# Designing a minibinder for a Streptomyces SMI1/KNR4 family protein

The target is an SMI1/KNR4 family protein from Streptomyces.

Target sequence: MMADMTADRAELHELLRRAGLELVGTGRVFDARPPMTAWRPVIAASTEPTLAVPDDHADLVAELNRQWHRLAVEHGVFDADGEFLISVGNQGCACWTRVRLGEQWDLAGHLGPRPGQPEFVTMSPEGESVLGLTCEEYEVWFVAVAPFGEWPEAWARGWAAERPEEREAGWDTVLRRKKGSARHP

Starting binder sequence: KILTPVEEKDTRIAMDFIKDVKKDRDEGELSEQYLEAAKQEIRIFKAWAEKNLPPDQLKKALEAINKVL

Predicted starting complex, target first:
Amino acid sequence: MMADMTADRAELHELLRRAGLELVGTGRVFDARPPMTAWRPVIAASTEPTLAVPDDHADLVAELNRQWHRLAVEHGVFDADGEFLISVGNQGCACWTRVRLGEQWDLAGHLGPRPGQPEFVTMSPEGESVLGLTCEEYEVWFVAVAPFGEWPEAWARGWAAERPEEREAGWDTVLRRKKGSARHP
Amino acid sequence: KILTPVEEKDTRIAMDFIKDVKKDRDEGELSEQYLEAAKQEIRIFKAWAEKNLPPDQLKKALEAINKVL
């Protein structure tokens, strides 16, 4: 059981390399929020996509990669060194991995159950912007949350549509973290 | 209750997260700040799971959650 979890991380790193990502280290001590905080606005039942690409698009994988990169630039996902944090669904979204784009990359072709069915979330290294991709029945959704620095409200919106009492618990947690100096301005 | 595809995906992601938090904590690789943030996310999932997961899945979720919280 414990060995399976170690193998899972090694498999994730190999998947990221196959997608053309360069690993910038195994940083598990980032001041960024845990990946689950970024996944929630992407996959919540109340989520509305920033962009939706039909899954029958003629050149789907290329279009998804192009649109991901465009939105990542637009919403400030990359830092000055081109680095960002990534979490891949279906392979475990437990830890951020700090990465950079290599010369030949293909996220939508690799980071999901099948090419053109991406399931991943990216975040700027300081936690200011989130951009996630998830498959729905007939289309791929892009969900951008920028600025994510106001994410107490983003959390509340993601949960409040379904669970008001859970929203209030989330507010207390988020407010404590916002006060807790996780930021590196 | 039969989970929607969205709820199934959310549950899988949460369960993977919980397992990795336990592993990284046990290996001493999490800062105190990160661990507290991760625990709060797990509490949010727990509250949702208690209201939404079928009994067999809820039992598995609570077993994993209790190893971390």

All structures and binding changes described here are computed predictions, and none has been measured.

1. Does Q33T/K51I compromise recognition of the target? Yes, predicted recognition is compromised relative to the parent, the best design so far, which here is the starting binder. Both positions lie in the binder's second helix, where Q33 only grazes the target's D31 and K51 has no lasting contact. The variant cannot be placed reliably on the target, and such sparse contacts do not explain why.

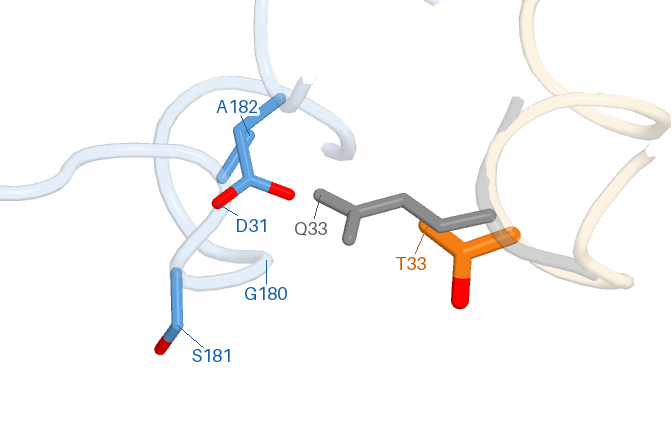
Q33T overlaid on the parent's pose near target D31 and S181, with the old side chain gray, the new one orange and target residues blue. Dashes in these pictures mark polar contacts in a single prediction; the description keeps to bonds found in a majority of the models.

2. Does D24E/E41S strengthen the binder's hold? No, binding is predicted to weaken, and no dependable pose emerges. In the parent, D24 in the first helix forms a salt bridge with the target's R9. E41 in the second helix pairs with target R40 and lies against M36, T37 and W155. Lengthening one acid and removing the other could disturb either pairing.

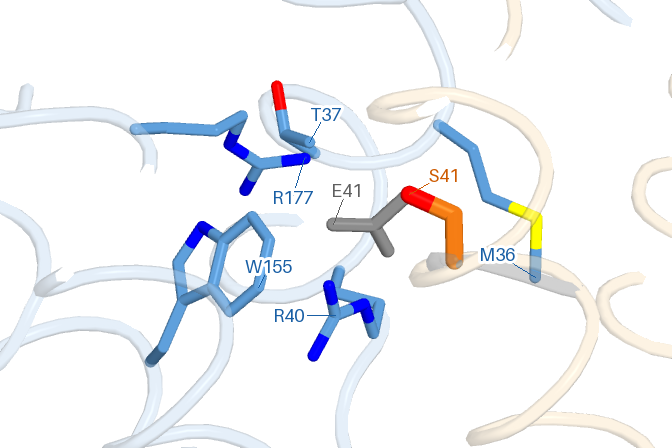
E41S overlaid on the parent's pose beside target M36, T37 and R40.

3. Gain, loss or no change from K9L/A37Q? A predicted loss, with the binder's position left uncertain. Its K9, in the first helix, forms a salt bridge with target E119 and hydrogen bonds to T134 and the backbone of C135, none of which a leucine side chain can make. Glutamine may also be too bulky where A37, in the second helix, meets target P34.

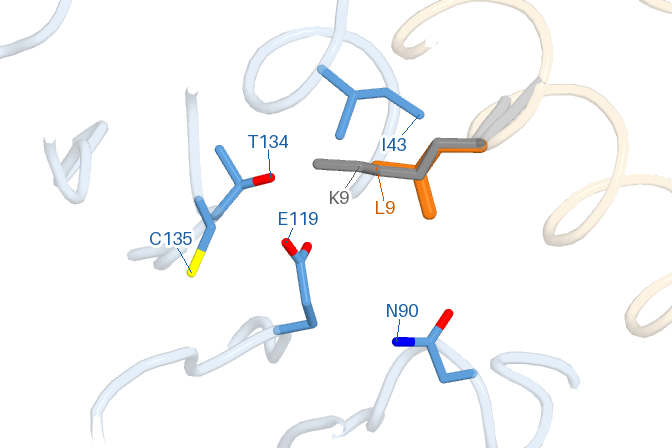
K9L overlaid on the parent's pose near target E119, T134 and C135.

4. Does D16E/E41T compromise recognition? Yes, severely in the prediction, which finds no reliable pose. D16 in the first helix rests against the target's G92, where a longer acid may fit poorly. Threonine at binder position 41 lacks both the reach and the charge to pair with target R40.

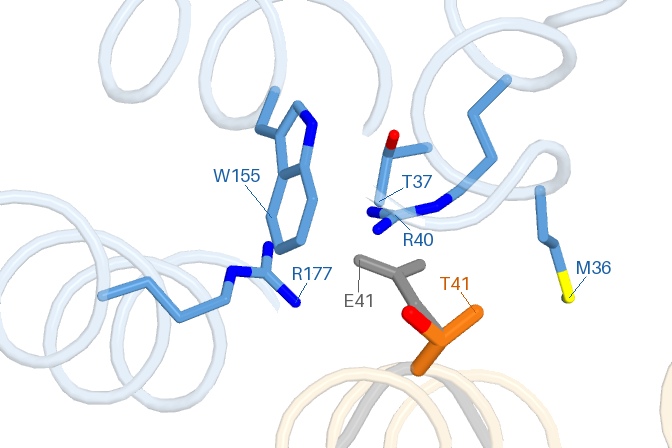
E41T overlaid on the parent's pose beside target M36, T37 and R40.

5. Does E29I/E41R strengthen the hold? No, modelled binding gets much weaker and the placement is unresolved. E29, in the loop between the binder's helices, normally pairs with the target's R28. Isoleucine removes that attraction, while R41 would put a positive charge near target R40, so both changes are plausible causes.

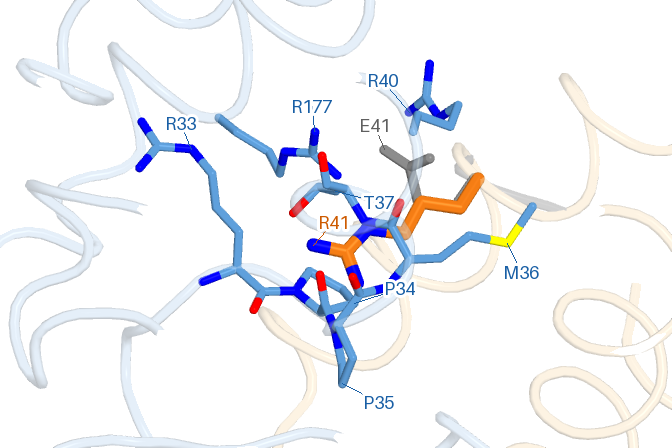
E41R overlaid on the parent's pose near target M36, T37 and R40.

6. Gain, loss or no change from I13M/E41Q? A large predicted loss, without a trustworthy pose. I13 in the first helix sits against the target's W39, and methionine trades its branched shape for a flexible one. Q41 keeps glutamate's size but not its charge, which hints that size alone is insufficient there, although I13M could be responsible.

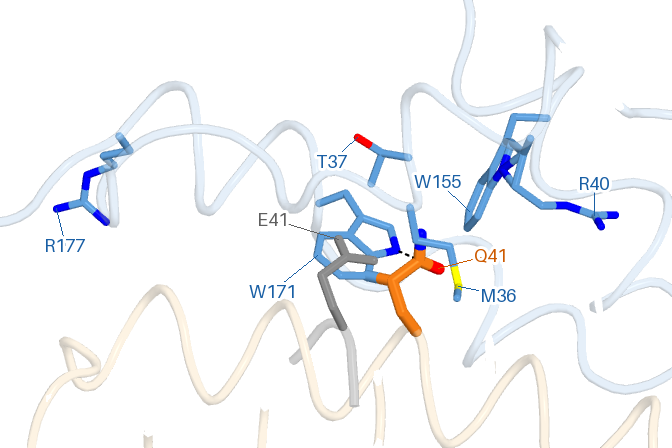
E41Q with target M36, T37, R40 and W155.

7. Does I13W/K19E compromise recognition? Yes, computed recognition falls sharply, and the binder finds no convincing position. Tryptophan may be too large for the space I13 fills beside target W39. K19, also in the first helix, has no consistent contact in the parent, but reversing its charge could still contribute.

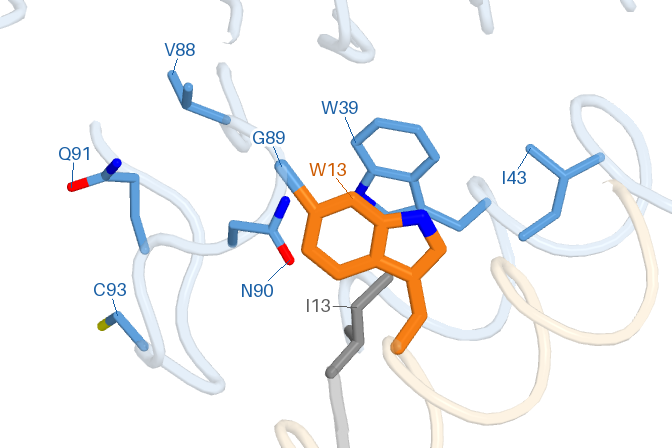
I13W with target W39, I43 and G89.

8. Does K23D/E29A strengthen the hold? No, binding is expected to be far weaker, with no reliable pose. The long side chain of K23, in the first helix, lies against the target's M5 and T6, which a short aspartate would cover poorly. A29 also gives up the salt bridge to target R28.

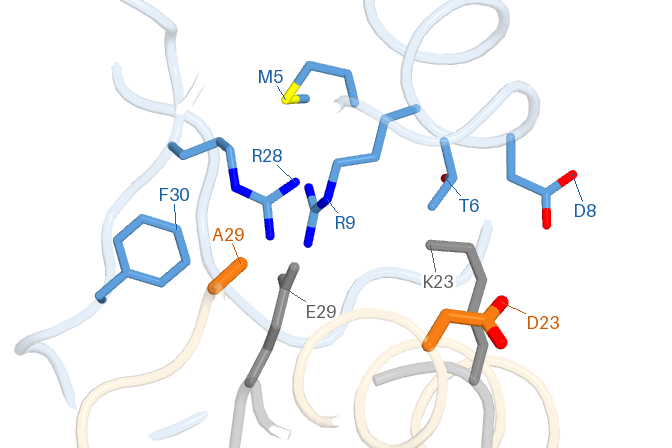
K23D and E29A with target M5, T6, D8 and R28.

9. Gain, loss or no change from E29D/E41Q? A large predicted loss, and the pose is again uncertain. D29 keeps its charge but may fall short of target R28, while Q41 cannot form a salt bridge with target R40. The recurring losses cast suspicion on replacing E41, though it is never changed alone.

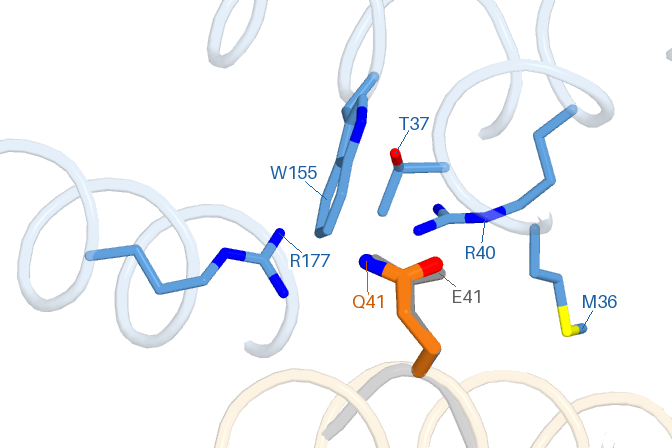
E41Q overlaid on the parent's pose beside target M36, T37 and R40.

10. Does D16N/K51E compromise recognition? No, predicted recognition improves, and this variant becomes the parent. N16 rests on target G92 just as D16 did, and E51, like K51, stays out of regular contact. The binder shifts, bringing its I13 against target G89, its V21 against A94, and its D20 into a hydrogen bond with the A94 backbone. A neutral amide may suit this target loop better than an acid, but K51E could share the credit.

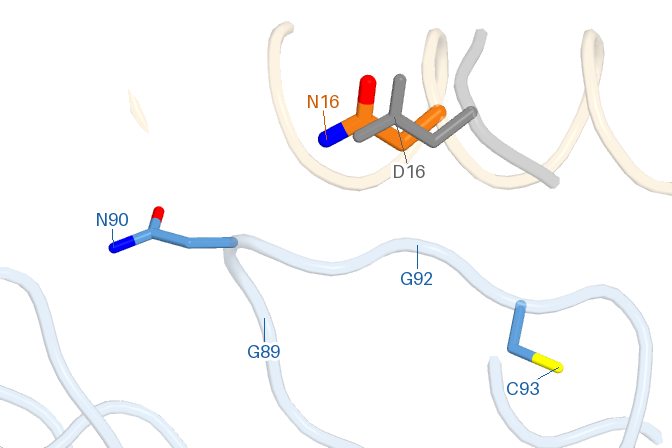
D16N with target G89, N90, G92 and C93.

11. Does F17R/D20M strengthen the hold? No, predicted binding gets much weaker, and no pose is dependable. In the first helix, F17 covers the target's nonpolar P34, M36 and A94, an unwelcoming site for a charged arginine. D20 touches target C93 and A94 and accepts a hydrogen bond from the A94 backbone, which methionine is ill suited to replace.

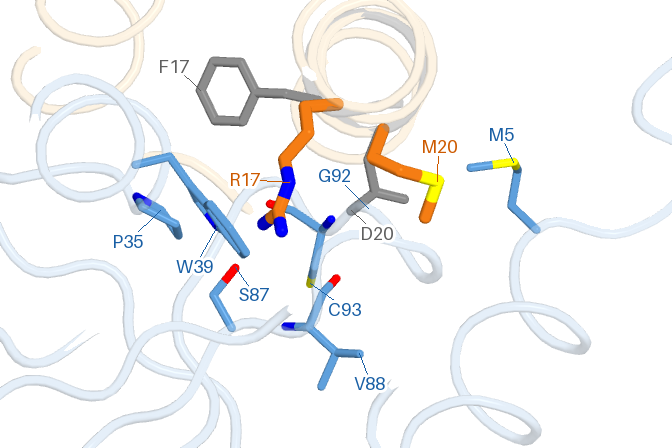
F17R and D20M overlaid on the parent's pose near target P35, W39, G92 and C93.

12. Gain, loss or no change from K23E/E29L? A modelled loss. K23 lay against target M5, whereas E23 sits near the like-charged D8. L29 exchanges a salt bridge with target R28 for glancing contacts with R9, R28 and F30. The binder moves, and its D20 loses the hydrogen bond to the target's A94 backbone. Added repulsion and lost attraction probably both count.

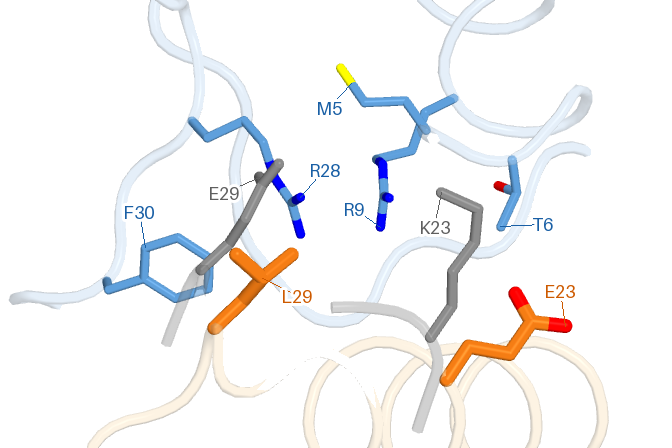
K23E and E29L with target M5, R9, R28 and F30.

13. Does D10Y/K23W compromise recognition? No, predicted recognition improves greatly, making this the new parent. In the first helix, D10 touched only target I43, while Y10 reaches M36, R40, I43 and W171. W23 extends the contact at target M5 to M2 and R9. As the pose shifts, binder K9 meets target I43 and D20 hydrogen bonds to the C93 backbone, though E41 loses a hydrogen bond to T37. The aromatic rings likely help by covering more nonpolar surface, but their separate shares are unknown.

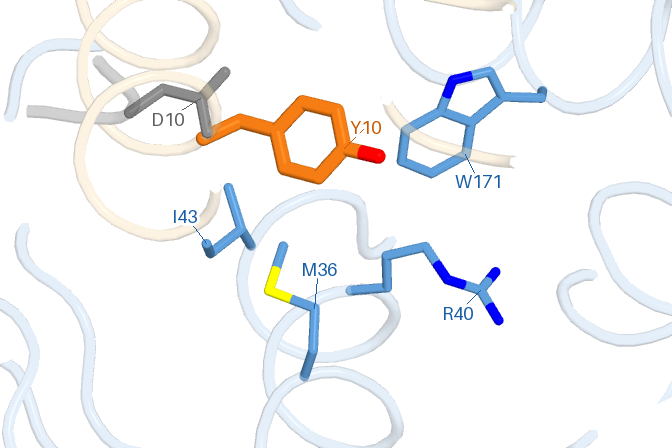
D10Y with target M36, R40, I43 and W171.

14. Does V6T/A38S strengthen the hold? Yes, it strengthens predicted binding, and both replacements are carried forward. The new hydroxyl-bearing residues stay peripheral: T6 in the first helix brushes target I43, as V6 did, and now E136, while S38 in the second still only skims P34. Elsewhere, binder R12 and N16 gain hydrogen bonds to the backbones of target G89 and Q91. Binder F17 trades target A94 for P35, and K9 and I13 leave target I43. Any benefit therefore seems indirect.

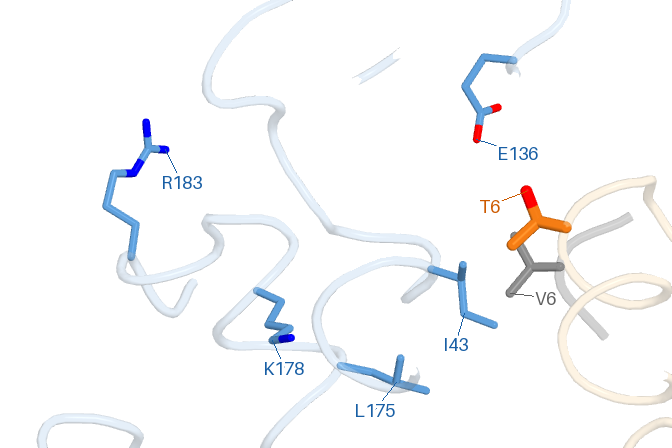
V6T with target I43 and E136.

15. Gain, loss or no change from D24Y/S38A? A predicted loss. D24 forms salt bridges with target R9 and R28 and touches F30. Y24 hydrogen bonds to R9 and lies against R28, F30 and A94, but has no charge to offer the arginines. A38 skims target P34 as S38 did. Binder F17 returns from target P35 to A94, and N16 and K19 lose hydrogen bonds to the target backbone. The added packing apparently fails to repay the lost polar contacts.

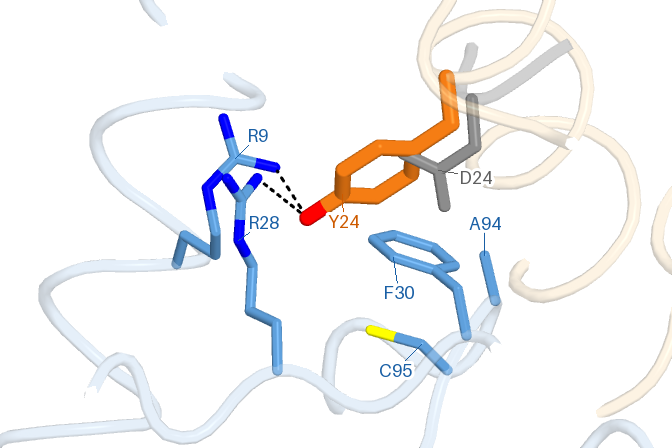
D24Y with target R9, R28, F30 and A94.

16. Does F17D/E41P compromise recognition? Yes, modelled recognition is badly compromised. Of the target's P34, P35 and M36, all covered by F17, D17 keeps only M36. P41 also keeps only M36, losing T37 and the R40 salt bridge, and proline may distort the second helix. Binder Y10 loses target W171 too. A charge on a nonpolar patch and a strained helix could each account for the drop.

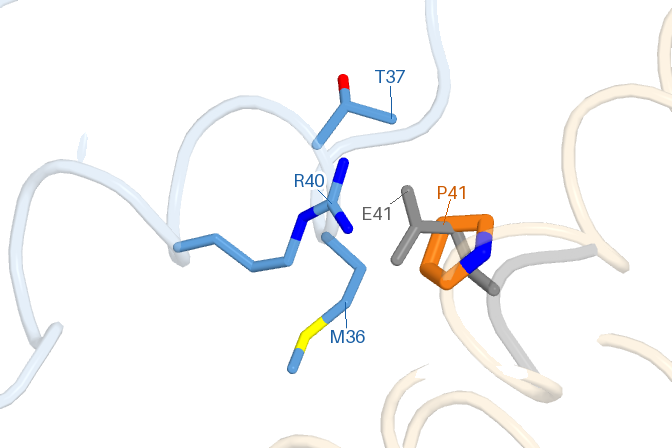
E41P with target M36, T37 and R40.

17. Does I13R/D20Q strengthen the hold? No, binding is predicted to weaken. R13 retains I13's contacts with target M36, W39 and G89, adding I43 and a salt bridge to E119. Q20 still hydrogen bonds to the target's backbone, at C93 and A94 rather than A94 and C95, but loses the salt bridge to R9, which binder E29 takes up. Binder R12 loses its hydrogen bond to target G89, and F17 slips off P35. The new salt bridges may not offset these losses or the cost of placing arginine among nonpolar residues.

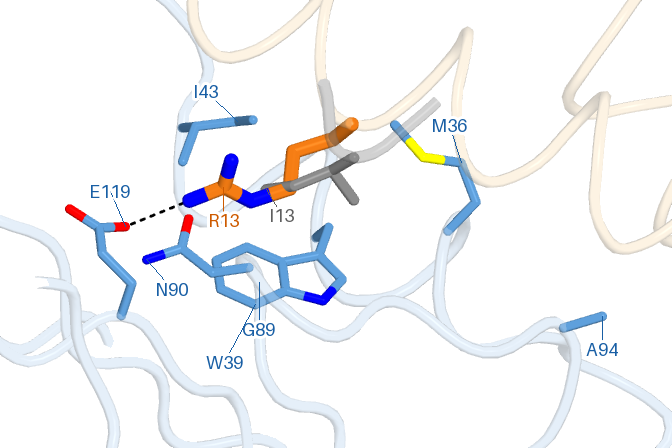
I13R with target M36, W39, I43 and E119.

The best design comes from step 14 and carries V6T/D10Y/D16N/K23W/A38S/K51E. It has a confidently modelled interface and is predicted to bind far better than the starting binder.

Final binder sequence: KILTPTEEKYTRIAMNFIKDVKWDRDEGELSEQYLEASKQEIRIFKAWAEENLPPDQLKKALEAINKVL

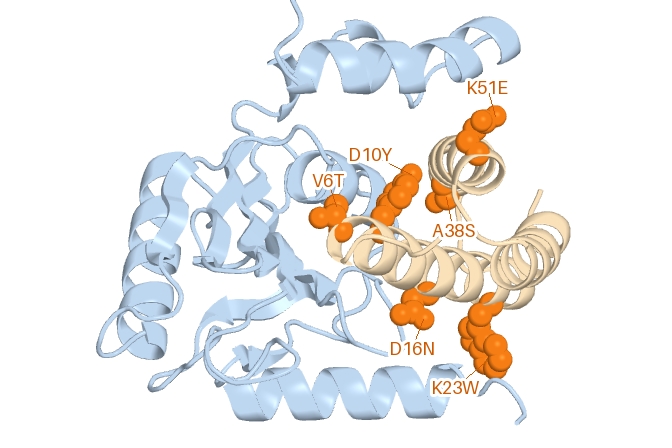
The final complex, with the target pale blue, the binder pale orange and side chains that differ from the start as orange spheres.

What does this target want from a binder? Since replacements always come in pairs, single-position preferences are inferences. The predictions favor a nonpolar face on the first helix: Y10 against target M36, I43 and W171, I13 against W39, F17 over P34 to M36, and W23 on M5. The second helix adds Y34 and a small A37 at target P34, with I44 and W48 at W171.

Around this face, they favor complementary charges: binder K9 for target E119, K19 for D8, D20 for R9, D24 for R9 and R28, and E41 for R40. Binder R12, a neutral N16, K19 and D20 also supply hydrogen bonds to the target's backbone from G89 to C95.

The predictions argue against charges at binder positions 13 and 17, extra bulk at 13, an acid at 23, and replacing K9, D20, D24, E29 or E41. An added contact or salt bridge is not enough if existing ones are sacrificed for it.